The target is an ester cyclase from Salinirubellus: MSDQTTGHDATQRDHAAVVRRYVEEGYNEKDPAVLRETMTDDVVAHGLLGVDGPVEGLDAYAEYAGELLGAFPDVRGELHETFVSGDRVAARWTLAGTHEGPMFGVEPTGESIAVEGVALFRIADGKITEKRYRQDDLGLFEQLGLVEDPTG

The starting design is a 63-residue minibinder: MSEEEEADQAFDALYDWYDDDDTLEELLEFPKQNKDFSKLLKSFYEFKKQNSEGDAEKIIEKI

Co-folded model of the target and the binder:
Amino acid sequence: MSDQTTGHDATQRDHAAVVRRYVEEGYNEKDPAVLRETMTDDVVAHGLLGVDGPVEGLDAYAEYAGELLGAFPDVRGELHETFVSGDRVAARWTLAGTHEGPMFGVEPTGESIAVEGVALFRIADGKITEKRYRQDDLGLFEQLGLVEDPTG
Amino acid sequence: MSEEEEADQAFDALYDWYDDDDTLEELLEFPKQNKDFSKLLKSFYEFKKQNSEGDAEKIIEKI
């Protein structure tokens, strides 16, 4: 009889939980300690709005996150699906908030938004080492009133 | 092929696709046994397609 009591399912649940904490607690509690607890110091993030190329390192990532919190101080994240394969996690979530501060040179519009994002994460030692992100940026700018009417 | 093997292959393809000039045909060839995973794949495709075909690049340039 095999006595193996640990399986990849338990590891997969641990990786999904790291991502859940990052999305839900990271946005909803707005506590920078969550970033330090879920991401490595050398994390690399790709596909972030307003950034040309990757954001490298936790300090740079936290600075980016702080600018977004300044733009949307009431931001909340709602995690939808997660899928795990080894050290990789794919996730989809919605960010909602009100545009109350400047964002990449754009003055606050006062508009409320809800946008979906999807990401691929790599996890090592219980922390995110890499994020590859895609977001409904067109939908975001349409909701902010910064895009002309699609019919025009 | 098991669901685990299928997901692993789908992750490999997603990572390759993320950096490339991909076409719809490559993404649509992923196995779609799991409806929730297929929904996530569709979201990745839709967001990349919107950014490639919409005015998002023009908007960013104007900002």

The site lies mostly across the target's strands, where a hydrophobic patch of F83, A90, V118 and L120 is bordered by charged residues, including E81, R88, R132 and R134. The binder covers it with helices 1 and 3, while helix 4 reaches target F141 and V147. Every structure and effect on binding described here comes from computation, not experiment.

The first design combines F11Y in helix 1 with D36T in helix 3. Binder F11 nestles among target residues including F83, V89, A90 and L120, while binder D36 touches target F83 and the similarly charged E81. Together, the substitutions sharply reduce predicted affinity. The variant cannot be placed reliably on the target. An added hydroxyl may suit those hydrophobic surroundings poorly, but either swap could be responsible. The starting design remains the current lead.

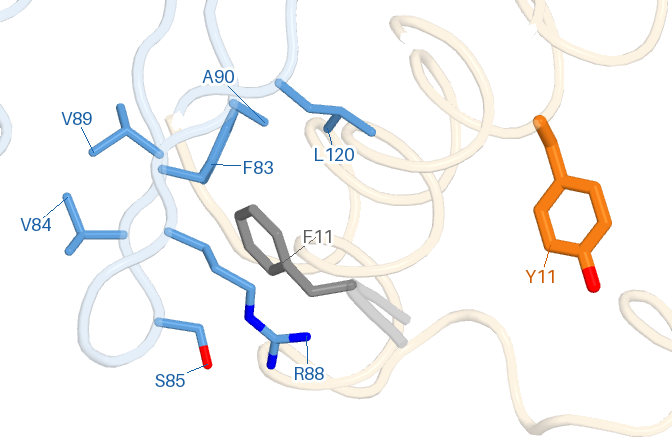
F11Y laid onto the earlier pose near target F83, V89, A90 and L120, with the old side chain gray, the new one orange and target residues blue. Each close-up shows one of several predicted models, with close polar atoms joined by dashes; some don't hold up in repeat predictions, and the text doesn't count them.

Next is F37L, at a helix 3 position where phenylalanine rests against target F83. This swap makes the binder bind far better in the prediction. Leucine keeps the F83 contact, while binder N34 now reaches F83 too, and binder K39 and L40 settle against target E81. The smaller side chain may let this stretch seat more comfortably. This design becomes the current lead.

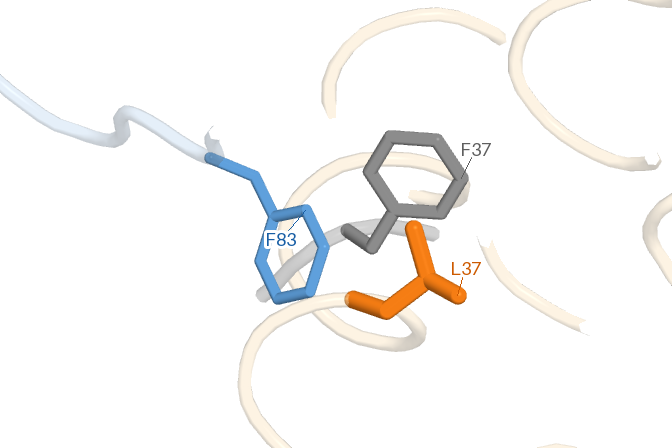
F37L beside target F83.

Y15F in helix 1 is then paired with K62R in helix 4. Binder Y15 lies against target R88, L120 and R132, and binder K62 against target V147. The pair seems to diminish modelled affinity greatly. Phenylalanine keeps the tyrosine's neighbours and adds target F121, R122 and E130, but the arginine finds no lasting partner, and binder Y18 loses contacts with target H46 and Y133. This design alone cannot separate the two swaps.

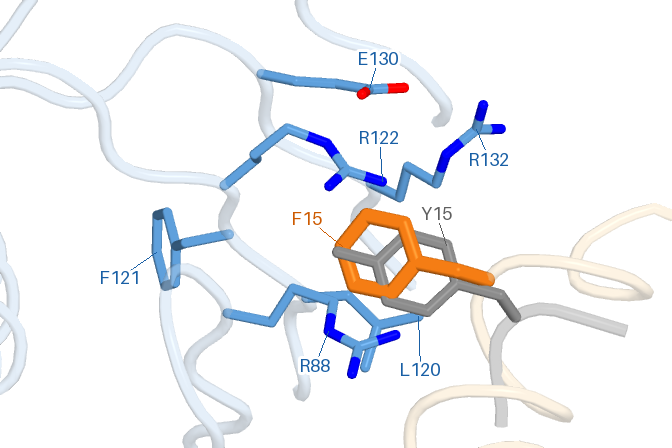
Y15F among target R88, L120, F121, R122, E130 and R132.

Another design makes Y15F by itself, removing only the hydroxyl from the ring that meets target R88, L120 and R132. The swap is expected to lower affinity substantially. The ring again gains neighbours, but binder Y18 loses its hydrogen bond to the backbone of target H46, and binder D19 its salt bridge to target R132. The hydroxyl may help position this region, though the contacts do not show how. Tyrosine stays.

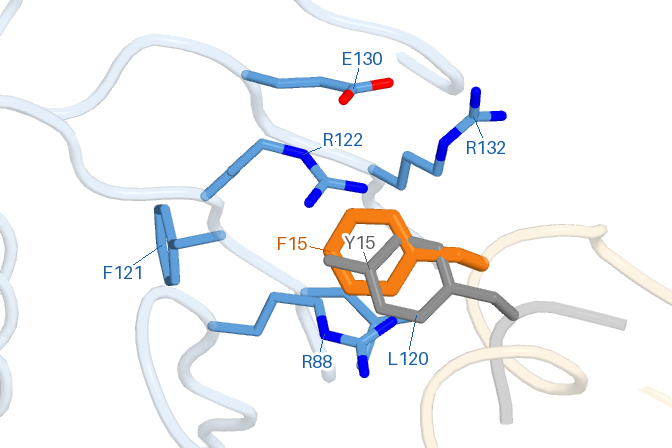
Y15F with target R88, L120, R122 and R132 around it.

F44G and F47L change two rings on helix 3. Binder F44 covers target A90, A91, V118 and L120, while binder F47 lies over target E116, G117, V118, R134 and Q135. The computed affinity of this pair trails far behind that of the current lead. No dependable binding arrangement emerges. Lost hydrophobic bulk is a plausible cause, and glycine may also weaken the helix.

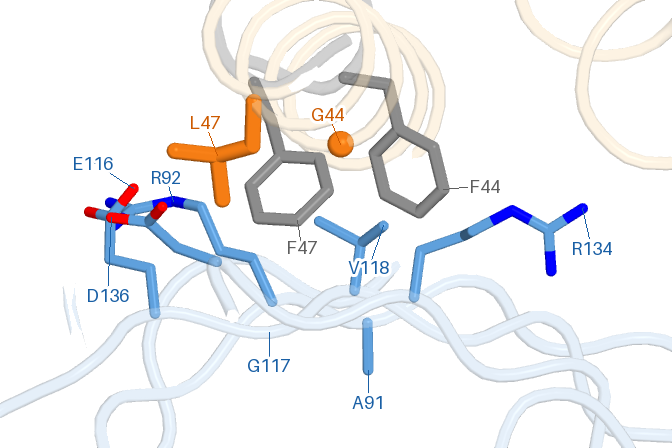
F47L and F44G laid onto the earlier pose, near target A91, E116, V118 and R134.

D12N alters a helix 1 aspartate that forms a salt bridge with target R88. It comes with L40Y, at a helix 3 leucine tucked against target E81, T82, F83 and A90. The variant is predicted to bind far worse. Its position on the target is uncertain, so new contacts cannot be read. Asparagine gives up the charge, and tyrosine may be too large for the leucine's space.

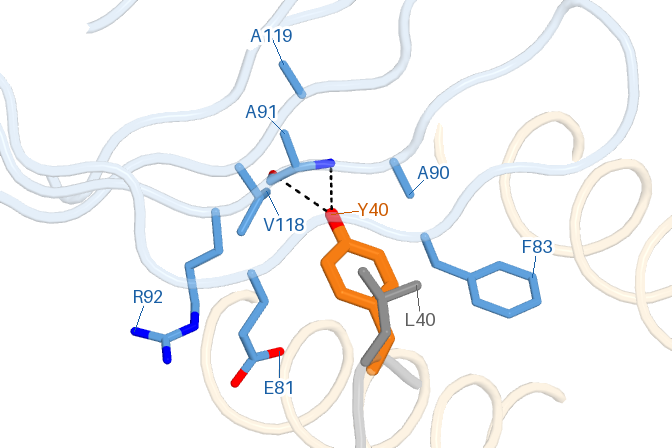
L40Y near target E81, F83, A90, R92 and V118.

The next design joins D8A in helix 1 with Q50R in helix 3. Binder D8 makes a salt bridge with target R88, whereas binder Q50 only grazes target D136. These substitutions enhance predicted affinity. Alanine merely brushes target F83 and S85, but the arginine lies along target L138 and forms salt bridges with D136 and E142. Binder Y15 also gains a hydrogen bond to target E130. Matching an acidic patch with a positive charge probably helps, although neither swap is tested alone. Both enter the current lead.

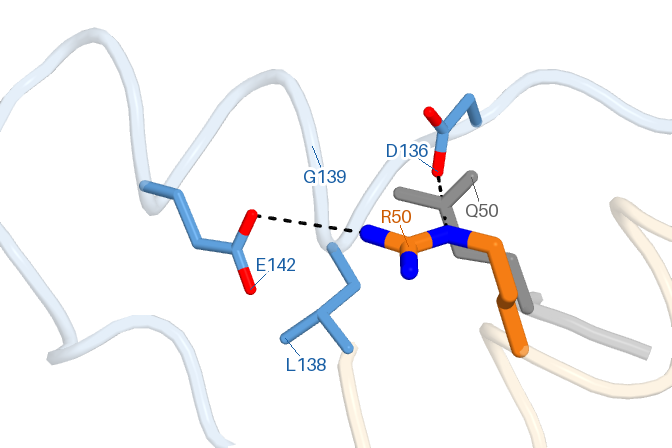
Q50R near target D136, L138, G139 and E142, with the old binder laid onto the new pose.

Y18H changes a loop residue that leans on target R132 and R134, while K39R changes a helix 3 lysine beside target E81 and R92. In the model, they make the binder bind much worse. Histidine holds no steady contact. The arginine gains a salt bridge with target E81 but remains near the positive R92. Losing the tyrosine's packing may outweigh the new charge pair.

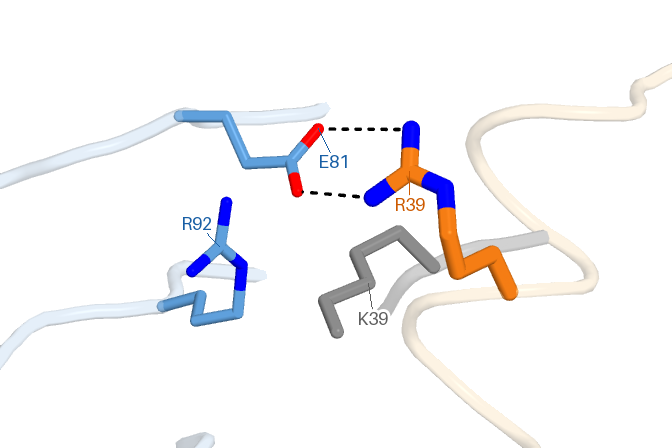
K39R beside target E81 and R92.

D16M and Y18L come next. Binder D16, in helix 1, pairs with target R88, and binder Y18 rests on target R132 and R134. The combination seems to diminish computed affinity. Methionine has no consistent partner, and leucine retains only target R132. Both the missing salt bridge and the reduced cover over the arginines could contribute.

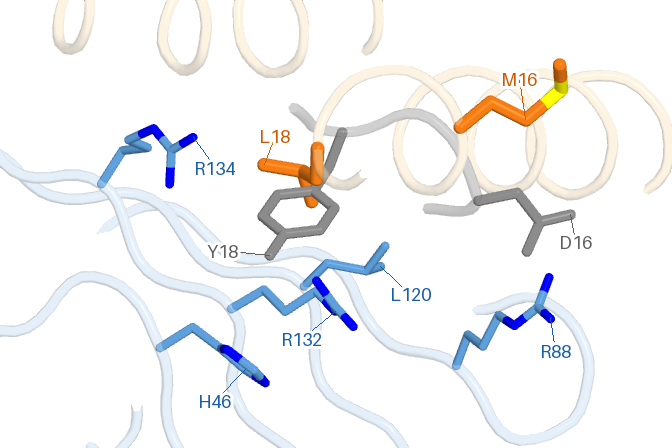
Y18L and D16M with target H46, R88, L120, R132 and R134.

In the same loop, Y18A removes the ring that meets target R132 and R134, and D19N neutralizes an aspartate now paired with target R134. The swaps are expected to lower affinity steeply. Alanine only skims target L120 and R134, and asparagine makes glancing contact with R132 and R134. These target arginines appear to favor a broad aromatic face with a negative charge nearby.

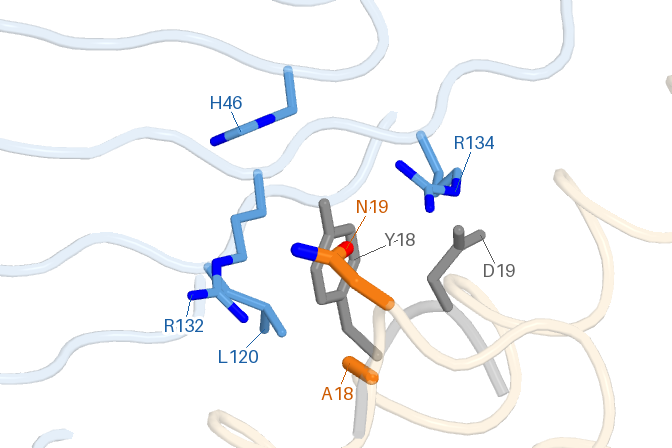
Y18A and D19N near target H46, L120, R132 and R134.

F11N and L37N put polar amides into helices 1 and 3. Both original residues touch target F83, and the phenylalanine also meets S85, R88, V89 and A90. The resulting predicted affinity falls far short of the current lead's. The complex has no trustworthy geometry, plausibly because asparagine is costly to bury against a hydrophobic patch and fills it poorly.

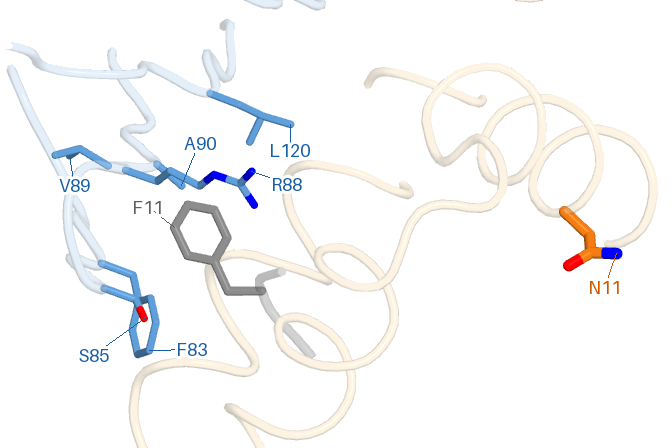
F11N laid onto the earlier pose, among target F83, S85, R88, V89, A90 and L120.

F47V is combined with I63V at the binder's tail. Binder F47 spans target E116 to V118 and R134 to D136, while binder I63 touches target V106 and L146. This variant probably binds far worse, going by the prediction. Binder V47 keeps only target R134 and Q135, and binder V63 only target V106. Valine looks too short to bridge the strands as the ring does, though the trimmed tail may share the blame.

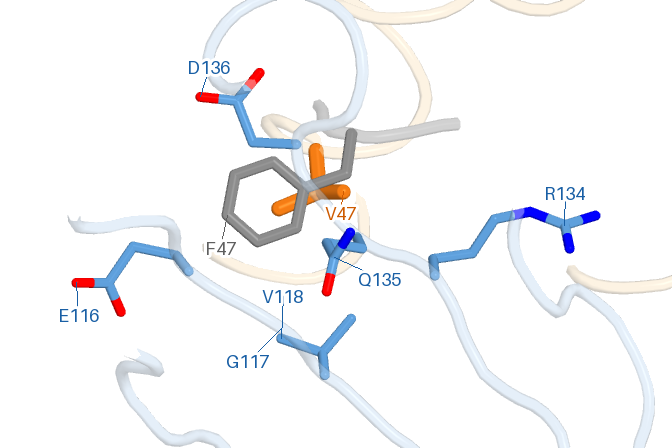
F47V over target E116 to V118 and R134 to D136.

S43H and N51Q both sit in helix 3. Binder S43 hardly reaches target R92 and V118, while binder N51 hydrogen bonds to the target backbone at Q135, D137 and L138. The substitutions reduce modelled affinity. Histidine makes fuller contact with target R92 and V118, and glutamine bonds instead to target R134, D137 and the backbone of G47. The longer amide may fit this backbone less neatly, although the histidine could also carry a cost.

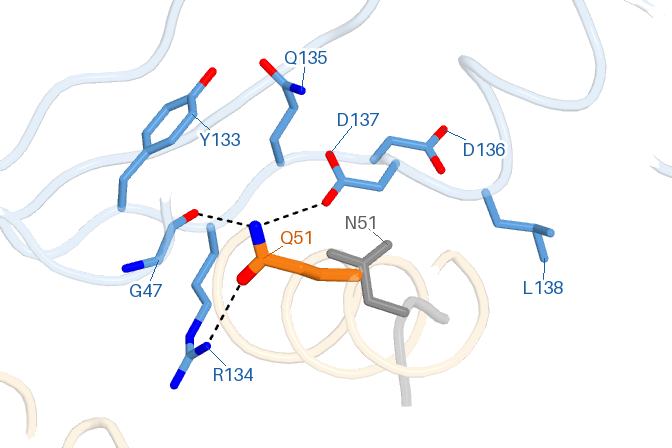
N51Q near target G47, R134, Q135, D137 and L138.

On helix 4, E57Q changes a glutamate close to the similarly charged target D52, and I60Y changes an isoleucine touching target L49 and F141. The pair is expected to raise affinity. Glutamine has no regular contact, while tyrosine keeps target F141 and adds a hydrogen bond to D137. Nearby, binder E53 and A56 come to rest on target L138. Relief of repulsion and the new hydrogen bond may both help, and the two swaps join the current lead.

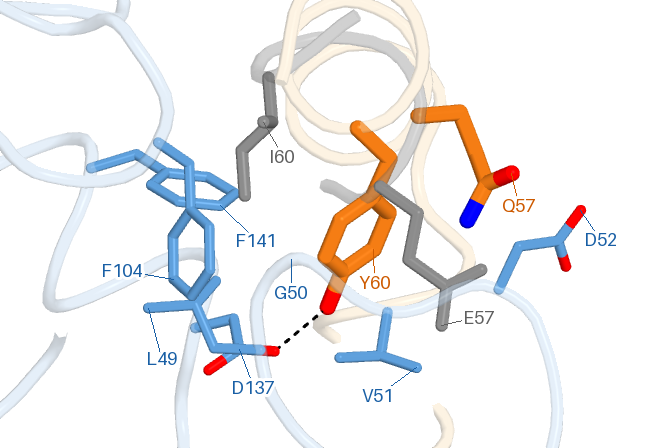
I60Y and E57Q with target L49, D52, D137 and F141.

D36G and N51Y lie at opposite ends of helix 3. Binder D36 touches the acidic target E81, and binder N51 bonds to the backbone of target Q135, D137 and L138. The affinity predicted for this design is far below that of the current lead. Glycine scarcely meets target E81 and F83, and tyrosine only brushes D137. As with glutamine, losing asparagine's backbone bonding pattern is a likely cost, and glycine may loosen the helix.

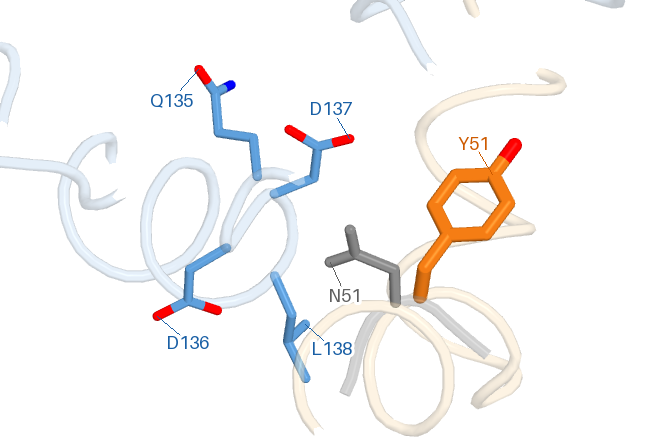
N51Y beside target Q135, D136, D137 and L138.

D55E and A56T enlarge neighbours on helix 4, where the aspartate touches target V147 and the alanine sits against target L138 and F141. The variant is predicted to bind much worse. Glutamate makes only faint contact with target L138 and V147, and threonine keeps F141 but loses L138. There may be little room for extra bulk here, and neither swap is kept.

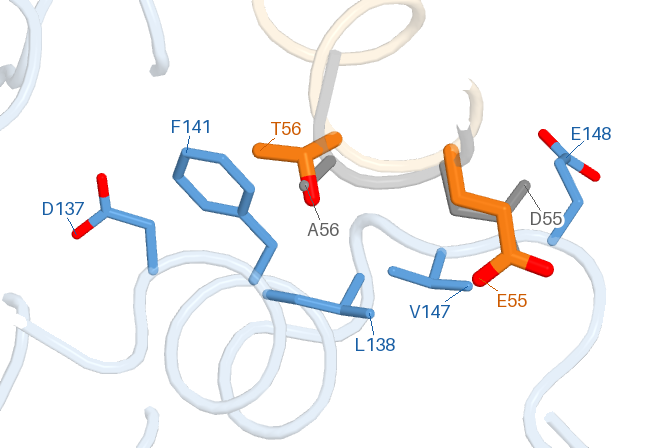
A56T and D55E near target L138, F141 and V147.

The best design overall carries D8A, F37L, Q50R, E57Q and I60Y. It has a confidently modelled interface and is predicted to bind far better than the start.

Its sequence is: MSEEEEAAQAFDALYDWYDDDDTLEELLEFPKQNKDLSKLLKSFYEFKKRNSEGDAQKIYEKI

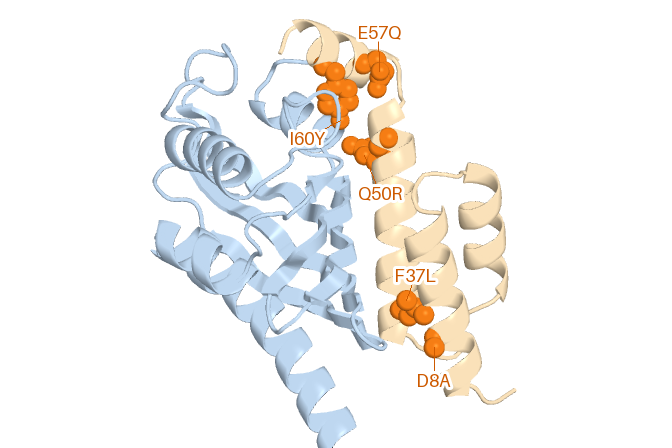
The whole final complex, with the target pale blue, the binder pale orange and side chains that differ from the start as orange spheres.

For this target, the predictions favor a binder with hydrophobic side chains over the strands: phenylalanine at binder positions 11, 44 and 47, and leucine at 37 and 40. Around them, they favor binder Y15 and Y18 against the target's arginines, with aspartates at 12, 16 and 19 supplying opposite charge. Toward the target's helix, they favor binder R50 for target D136 and E142, binder N51 for the target backbone, a small residue at 56, and binder Y60 for target D137 and F141.

The predictions discourage shrinking the central rings, putting polar groups against target F83, removing the hydroxyl of binder Y15, and adding bulk at binder positions 40, 51 or 56. The preferences for leucine at 37 and tyrosine at 15, each over phenylalanine, rest on single swaps. The others are inferred from paired swaps and their modelled contacts.